# Shaping a nanobody against PxpB

PxpB is a subunit of bacterial 5-oxoprolinase, the enzyme that converts 5-oxoproline to glutamate. The site studied here, on a Bacillaceae version, combined a patch of strands, a helix near the chain's end and neighbouring loops.

The target sequence, possibly a single domain: MTVEYTLFPLCEYAVTVRFSDRIDEDVNDIVHQTAARLQAERKEGIEEIVPAFSSLTIYYDPLVIDYIGIGAWLRKNIRRSEQAVRRSARTVVIPVCYGGEFGPDLPDVARFHGMTEDEVIALHSAGRYRVYMIGFSPGFAYLGGLSPRLATPRRSVPRTKVPAGSVGIAGGQTGVYPLATPGGWQLIGRTPLKLFDPHREKPSLLAAGDIVAFQPIGADEFARWSEEHD

The starting nanobody: QVQLQESGGGLVQPGGSLRLSCAASGSIFRFDRMGWYRQTPGNQRELVATIVNTVPIEYADSLKGRFTISRENAENTVYLQMNSLKPEDTAIYYCKYELLRGGRYLEDYWGQGTQVTVSS

Predicted starting complex, target first:
Amino acid sequence: MTVEYTLFPLCEYAVTVRFSDRIDEDVNDIVHQTAARLQAERKEGIEEIVPAFSSLTIYYDPLVIDYIGIGAWLRKNIRRSEQAVRRSARTVVIPVCYGGEFGPDLPDVARFHGMTEDEVIALHSAGRYRVYMIGFSPGFAYLGGLSPRLATPRRSVPRTKVPAGSVGIAGGQTGVYPLATPGGWQLIGRTPLKLFDPHREKPSLLAAGDIVAFQPIGADEFARWSEEHD
Amino acid sequence: QVQLQESGGGLVQPGGSLRLSCAASGSIFRFDRMGWYRQTPGNQRELVATIVNTVPIEYADSLKGRFTISRENAENTVYLQMNSLKPEDTAIYYCKYELLRGGRYLEDYWGQGTQVTVSS
């Protein structure tokens, strides 16, 4: 079901997203969910995001981002939120071997937050992550719901090859690389599941609206998984 | 080869609670999918709830928070906690075990079922 909204320029430095003229608990929930999404994906130039009962007002610096740019950003991020909410929630469990050769950046993520590696693993694997959309990089799912306590900047120097199945953190997002590619996400683990396989009836394992639950496995389970269950 | 044994069914008054158990034995893998299904006379088996490892995956919409599926990793047993039972919950409850192969669930095993009767 499509979330309907209208963009109203309020002035040269503000735009209002109106979801409904009615006071409605369902619409108010959409407003707050959308506001949280937009705040998590906040780009340079956005100064404030103000929710109301059935609308959002975004204040921005017009010297950094213009109305066309803010409109494109809003439509992109509202569409992502819409896709994540619309289907009956199907939960997909993704086994993850955390740390070591599977998650070489886990120690750095832990240190960045003043946590142990086990605390990072516990917090990350306790999360429930909604798939906002599947990107043009085949099978790459954009996930929301990462705890702010785990938000970690991208690597300053990207890796030239990130193994397929790598689980990472970048800014306020977590996700899984479906294929071996270059990338700058902080790698905390790896799954033996194939998130993308062009020979399957449905090549992408994940779809918009799915809920991802990461579950820790050991290295021996990872190895057996690749041989026995794939 | 997987074998399933259900237990915990019986007679209960409306509004009461029961806890069903399904003990799995054989070649068990915690990322295989287990679940509960139920069947009333003259009808097809219907989904109640499914679980992978310790993560509940799906509940039938009609149950709306009255039933909770859970799994203890140390024992290959899945539980169904059924609260606020109604006469329409009267059915044979079956445990199902589905093998994970290549990201898909391709083979299944069923238990013999346990009767739940909700009446005064």

Residues are numbered sequentially along each chain, not by an antibody scheme. At each step, a script edited the best design so far, called the baseline. Every structure, and every gain, loss or tie in binding, was a computational estimate rather than a measurement.

All three of the nanobody's binding loops initially met the target. CDR1 bridged the strands and helix, with Phe31 among mostly hydrophobic side chains and Arg30 forming a salt bridge to target Glu221. CDR2 lay along the strands, and CDR3 touched the helix.

## CDR2 and the strands

The first step put tyrosine in place of Val52 and threonine in place of Ile57. The pair appeared to leave predicted affinity far lower. Val52 had rested against target Val93, and Ile57 against target Thr91, but the variant could not be placed reliably. Tyrosine may have crowded a valine-sized space, or threonine may have offered too little hydrophobic surface.

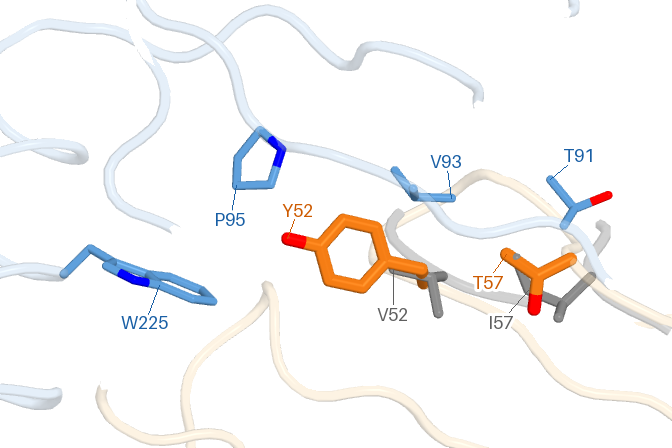
Tyrosine in place of Val52 and threonine in place of Ile57, with old side chains gray, new ones orange, and target Thr91, Val93, Pro95 and Trp225 blue. Dashes in these pictures mark polar contacts in a single prediction; a bond that most other predictions lack is treated as absent in the text.

Next came phenylalanine in place of Ile57 and, in CDR3, serine in place of Arg101. The modelled hold became much looser. With no dependable pose, it was unclear whether the fault lay in a bulky ring beside target Thr91 or in removing arginine's hydrogen bond to target His229.

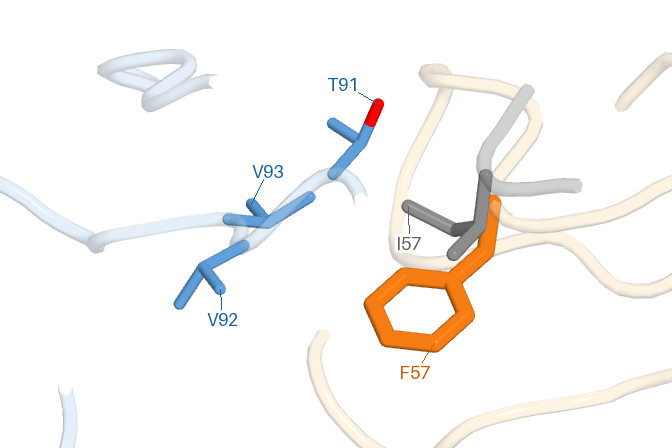
Phenylalanine in place of Ile57, with target Thr91, Val92 and Val93.

## CDR3 and the helix

With glutamine in place of Leu100, predicted engagement persisted about unchanged, and the baseline stayed. Leucine had leaned on target Trp225, whereas the polar glutamine found no lasting partner. The leucine contact apparently contributed little.

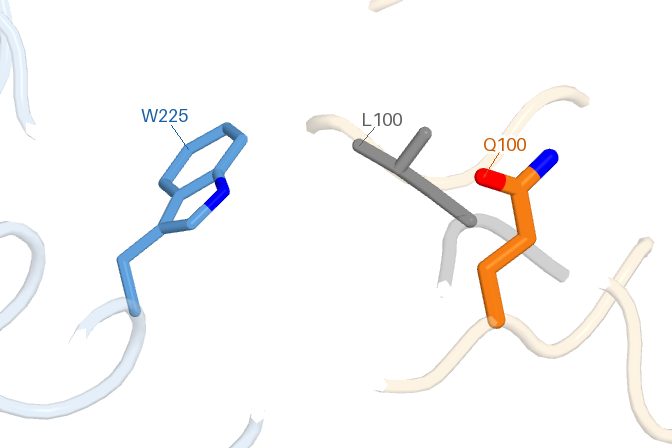
Glutamine in place of Leu100, with target Trp225.

Threonine in place of Arg101 seemed to leave computed affinity far lower. Arginine had hydrogen-bonded to target His229, and this single edit left the binding arrangement uncertain. A short, branched side chain may have lacked the reach, charge or backbone preferences that this loop needed.

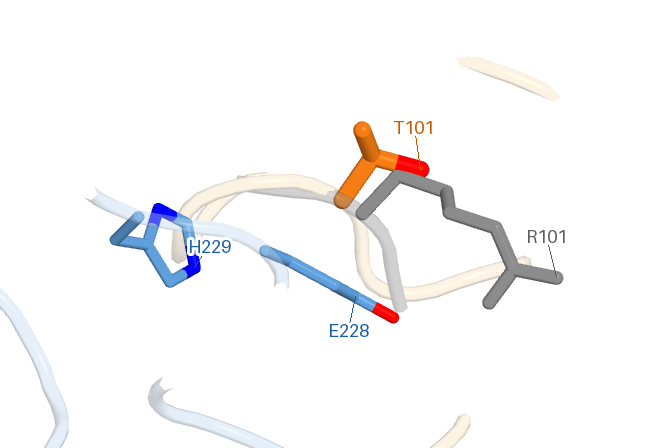
Threonine in place of Arg101, with target Glu228 and His229.

The next edit was phenylalanine in place of Leu100. The predicted hold tightened, and this became the baseline. Phenylalanine kept the contact with target Trp225 and also reached target Leu193. Since leucine and glutamine had performed alike, the benefit probably came from a larger ring spanning both hydrophobic residues.

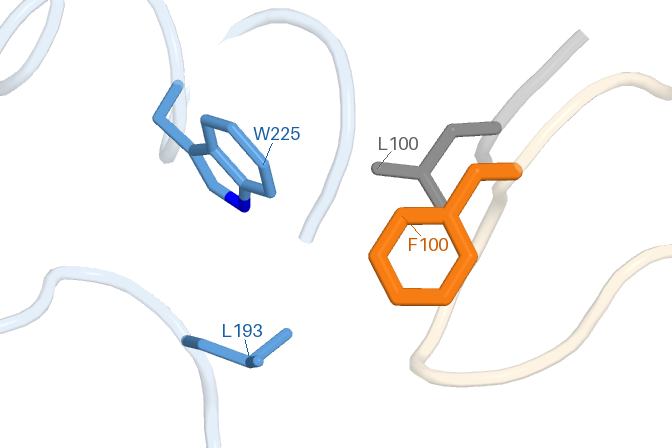
Phenylalanine in place of Leu100, with target Leu193 and Trp225.

## The polar side of CDR2

With histidine in place of Asn53, modelled engagement waned sharply. Asparagine had hydrogen-bonded to target Gln215, while the variant had no convincing pose. Histidine can form hydrogen bonds too, but its ring may not have matched the small amide's geometry.

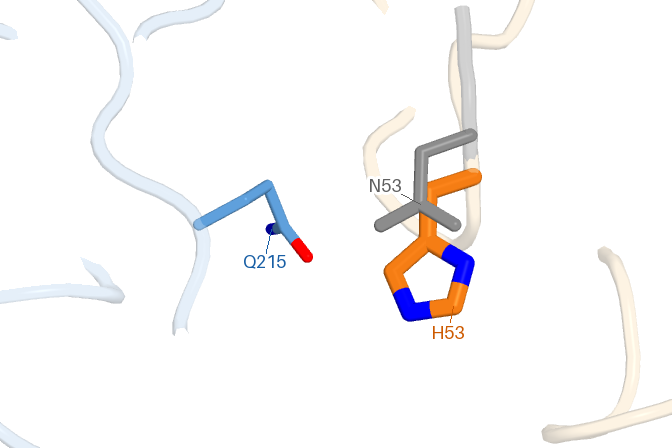
Histidine in place of Asn53, with target Gln215.

## The tip of CDR3

Asparagine in place of Gly102, together with leucine in place of Arg104, left predicted affinity much lower. The glycine's backbone had hydrogen-bonded to target Arg200 and His229, and the arginine had formed a salt bridge with target Glu201. No reliable complex emerged, and either a strained backbone or the missing charge could have been responsible.

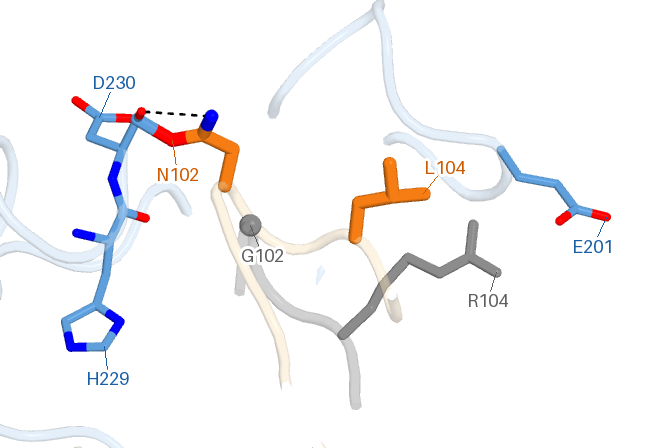
Asparagine in place of Gly102 and leucine in place of Arg104, with target Glu201, His229 and Asp230.

The following step put aspartate in place of Gly103. The computed hold loosened greatly. Glycine had only grazed target Arg200 and Leu205, so those contacts hardly explained why the variant lacked a trustworthy pose. Glycine allows backbone angles that other residues resist, which perhaps mattered more than offering a negative charge near an arginine.

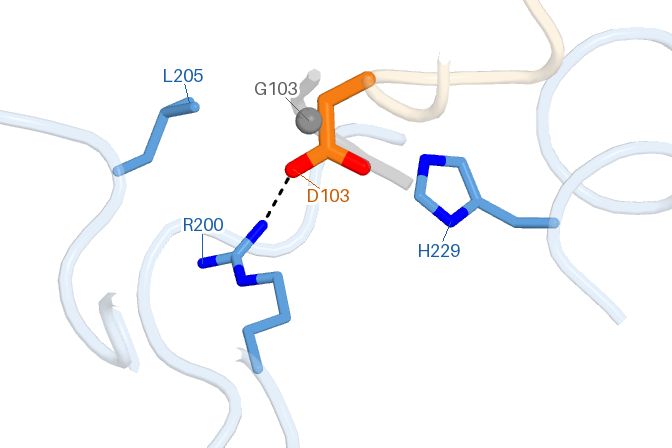
Aspartate in place of Gly103, with target Arg200, Leu205 and His229.

## The far end of CDR2

With valine in place of Pro56, predicted engagement intensified, and the edit joined Phe100 in the baseline. Proline had made no consistent contact, but valine settled against target Val93, Ala213 and Gln215. Replacing the rigid proline may have let the loop lie differently on the strands.

The pose shifted as well. Binder Val55 gave up target Val93 and Gln215, and binder Ile57 left target Thr91, which now hydrogen-bonded to binder Glu58. Binder Arg104 gained a hydrogen bond to the backbone of target Lys202, although it also approached the like charge of target Arg200.

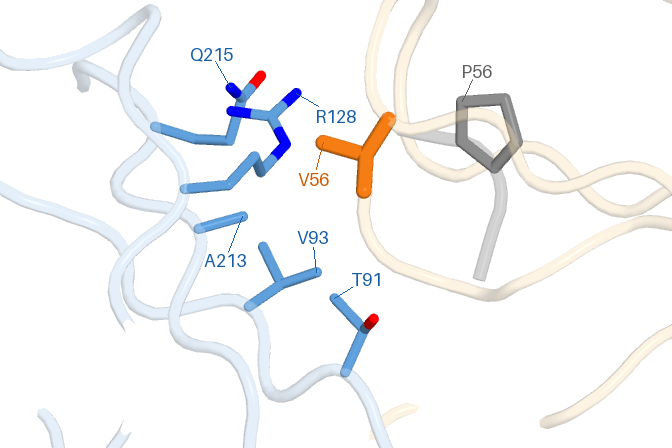
Valine in place of Pro56, with target Thr91, Val93, Arg128, Ala213 and Gln215.

Aspartate in place of Glu58 appeared to leave modelled affinity lower. Carrying the same charge on a side chain one carbon shorter, it lost the hydrogen bond to target Thr91. Binder Val56 also lost its packing, while binder Val55 met target Val93 and Ala213, and binder Thr54 bonded to target Gln215. The loop seemed to have slipped back toward its earlier arrangement.

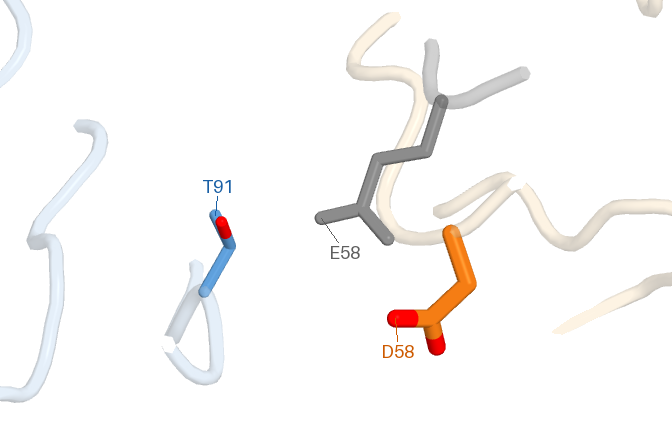
Aspartate in place of Glu58, with target Thr91.

## CDR3 and the target's tail

Next came asparagine in place of Arg101 and leucine in place of Gly102. The predicted hold was far looser. In this baseline, both original residues only brushed the target, around His229 and Asp230. The failure to find a clear pose may therefore have reflected loop shape more than lost contacts.

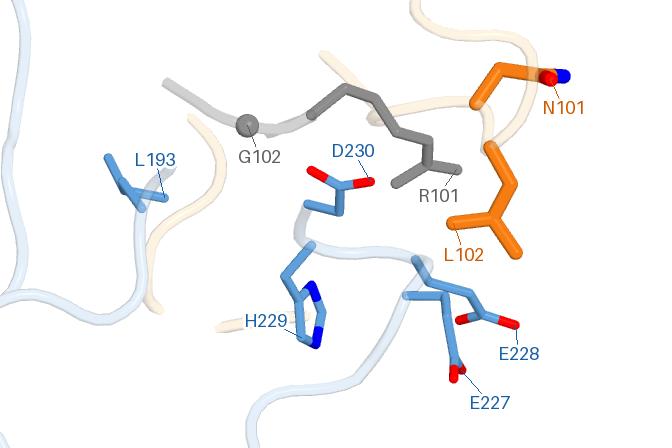
Asparagine in place of Arg101 and leucine in place of Gly102, laid onto the earlier pose, with target Leu193, His229 and Asp230.

With tryptophan in place of Gly102 and valine in place of Gly103, computed engagement fell steeply. Both glycines had lightly touched target Leu193 and Leu205, among others, and the variant could not be positioned with confidence. Even near hydrophobic partners, bulky side chains probably cost too much room or flexibility.

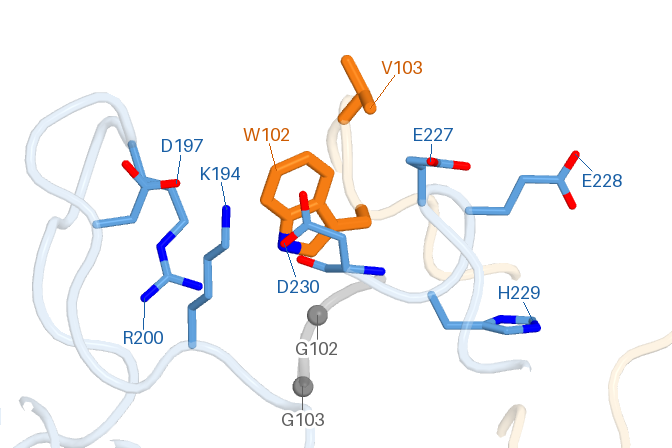
Tryptophan in place of Gly102 and valine in place of Gly103, laid onto the earlier pose, with target Arg200, His229 and Asp230.

## CDR1 and its neighbouring loops

Serine in place of Phe29, with threonine in place of Val52, left expected affinity far lower. Phe29 had lain against target Trp225 and His229, and Val52 against target Val93. No credible pose remained. Both edits put hydroxyl groups where nonpolar side chains had packed, so either could have hurt.

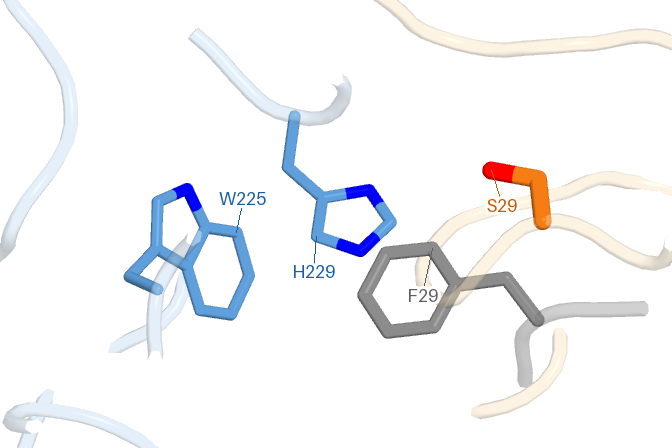
Serine in place of Phe29, laid onto the earlier pose, with target Trp225 and His229.

Another step put threonine in place of Phe29 and phenylalanine in place of Gly102. The modelled hold weakened greatly, and the pose became uncertain. A new ring in CDR3 evidently did not make up for the one removed from target Trp225 and His229, and may itself have distorted the loop.

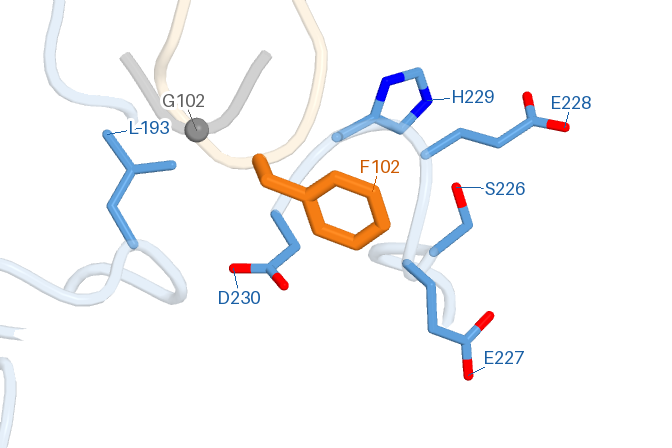
Phenylalanine in place of Gly102, laid onto the earlier pose, with target Leu193, His229 and Asp230.

With leucine in place of Phe29 and tyrosine in place of Arg101, predicted engagement dropped sharply. Again, no dependable structure emerged. Leucine was hydrophobic but offered no flat face to target Trp225 and His229, while tyrosine removed a positive charge near target Asp230. Their effects could not be separated.

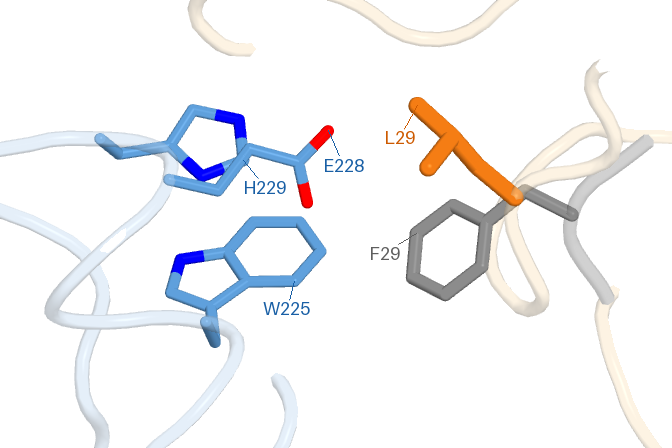
Leucine in place of Phe29, with target Trp225, Glu228 and His229.

## The flanks of CDR2 and CDR3

Aspartate in place of Glu58, now with arginine in place of Leu99, seemed to leave predicted affinity higher, and both edits were kept. This time aspartate preserved the hydrogen bond to target Thr91 and added a salt bridge to target Arg128. Neither leucine nor arginine at binder position 99 made steady contact.

Aspartate alone had hurt this same baseline, so Arg99 made the difference, although its contacts did not show how. It may have acted indirectly through loop positioning, and it was never tried alone.

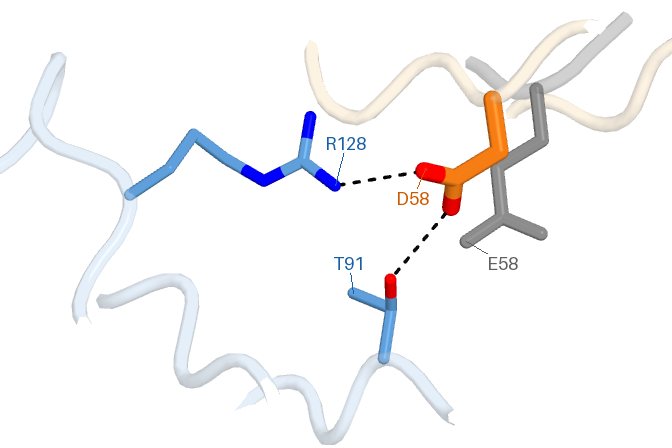
Aspartate in place of Glu58, with target Thr91 and Arg128.

## The whole interface

The best design carried Val56, Asp58, Arg99 and Phe100. It was predicted to bind far better than the starting nanobody, with moderate confidence in the modelled interface.

Its sequence: QVQLQESGGGLVQPGGSLRLSCAASGSIFRFDRMGWYRQTPGNQRELVATIVNTVVIDYADSLKGRFTISRENAENTVYLQMNSLKPEDTAIYYCKYERFRGGRYLEDYWGQGTQVTVSS

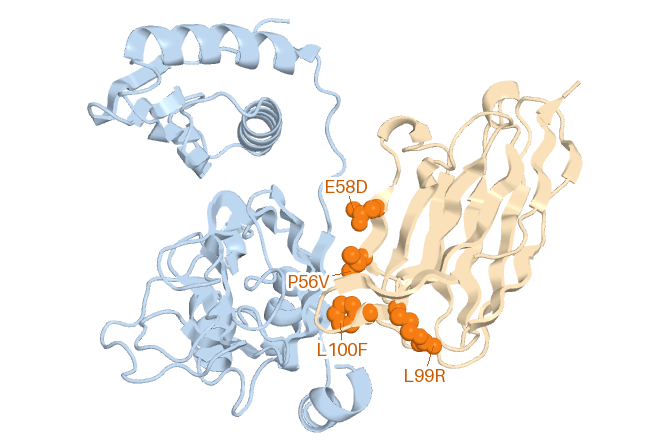
The final complex, with the target pale blue, the binder pale orange and side chains that differ from the start as orange spheres.

At the target's helix, the predictions favored aromatic binder residues around Trp225: Phe29 also reaching His229, Phe100 reaching Leu193, and Phe31 bridging to the strands. On the strands, they favored compact hydrophobic residues, binder Val52 and Val56, against target Val93.

Polar contacts completed the interface. Binder Asn53 bonded to target Gln215, binder Arg30 paired with target Glu221, and binder Arg104 held the target backbone at Lys202 and Ser204. Binder Asp58 met target Thr91 and Arg128, but was favored only alongside Arg99. Arg30 and Phe31 were never edited, and Phe29, Val52 and Arg104 changed only in pairs, so their individual importance remained less certain.

The predictions argued against enlarging binder Asn53, trading its hydrophobic contacts at positions 29 and 52 for polar ones, replacing Arg101, or adding side chains at Gly102 and Gly103. That CDR3 tip was best left intact, even where it scarcely touched the target.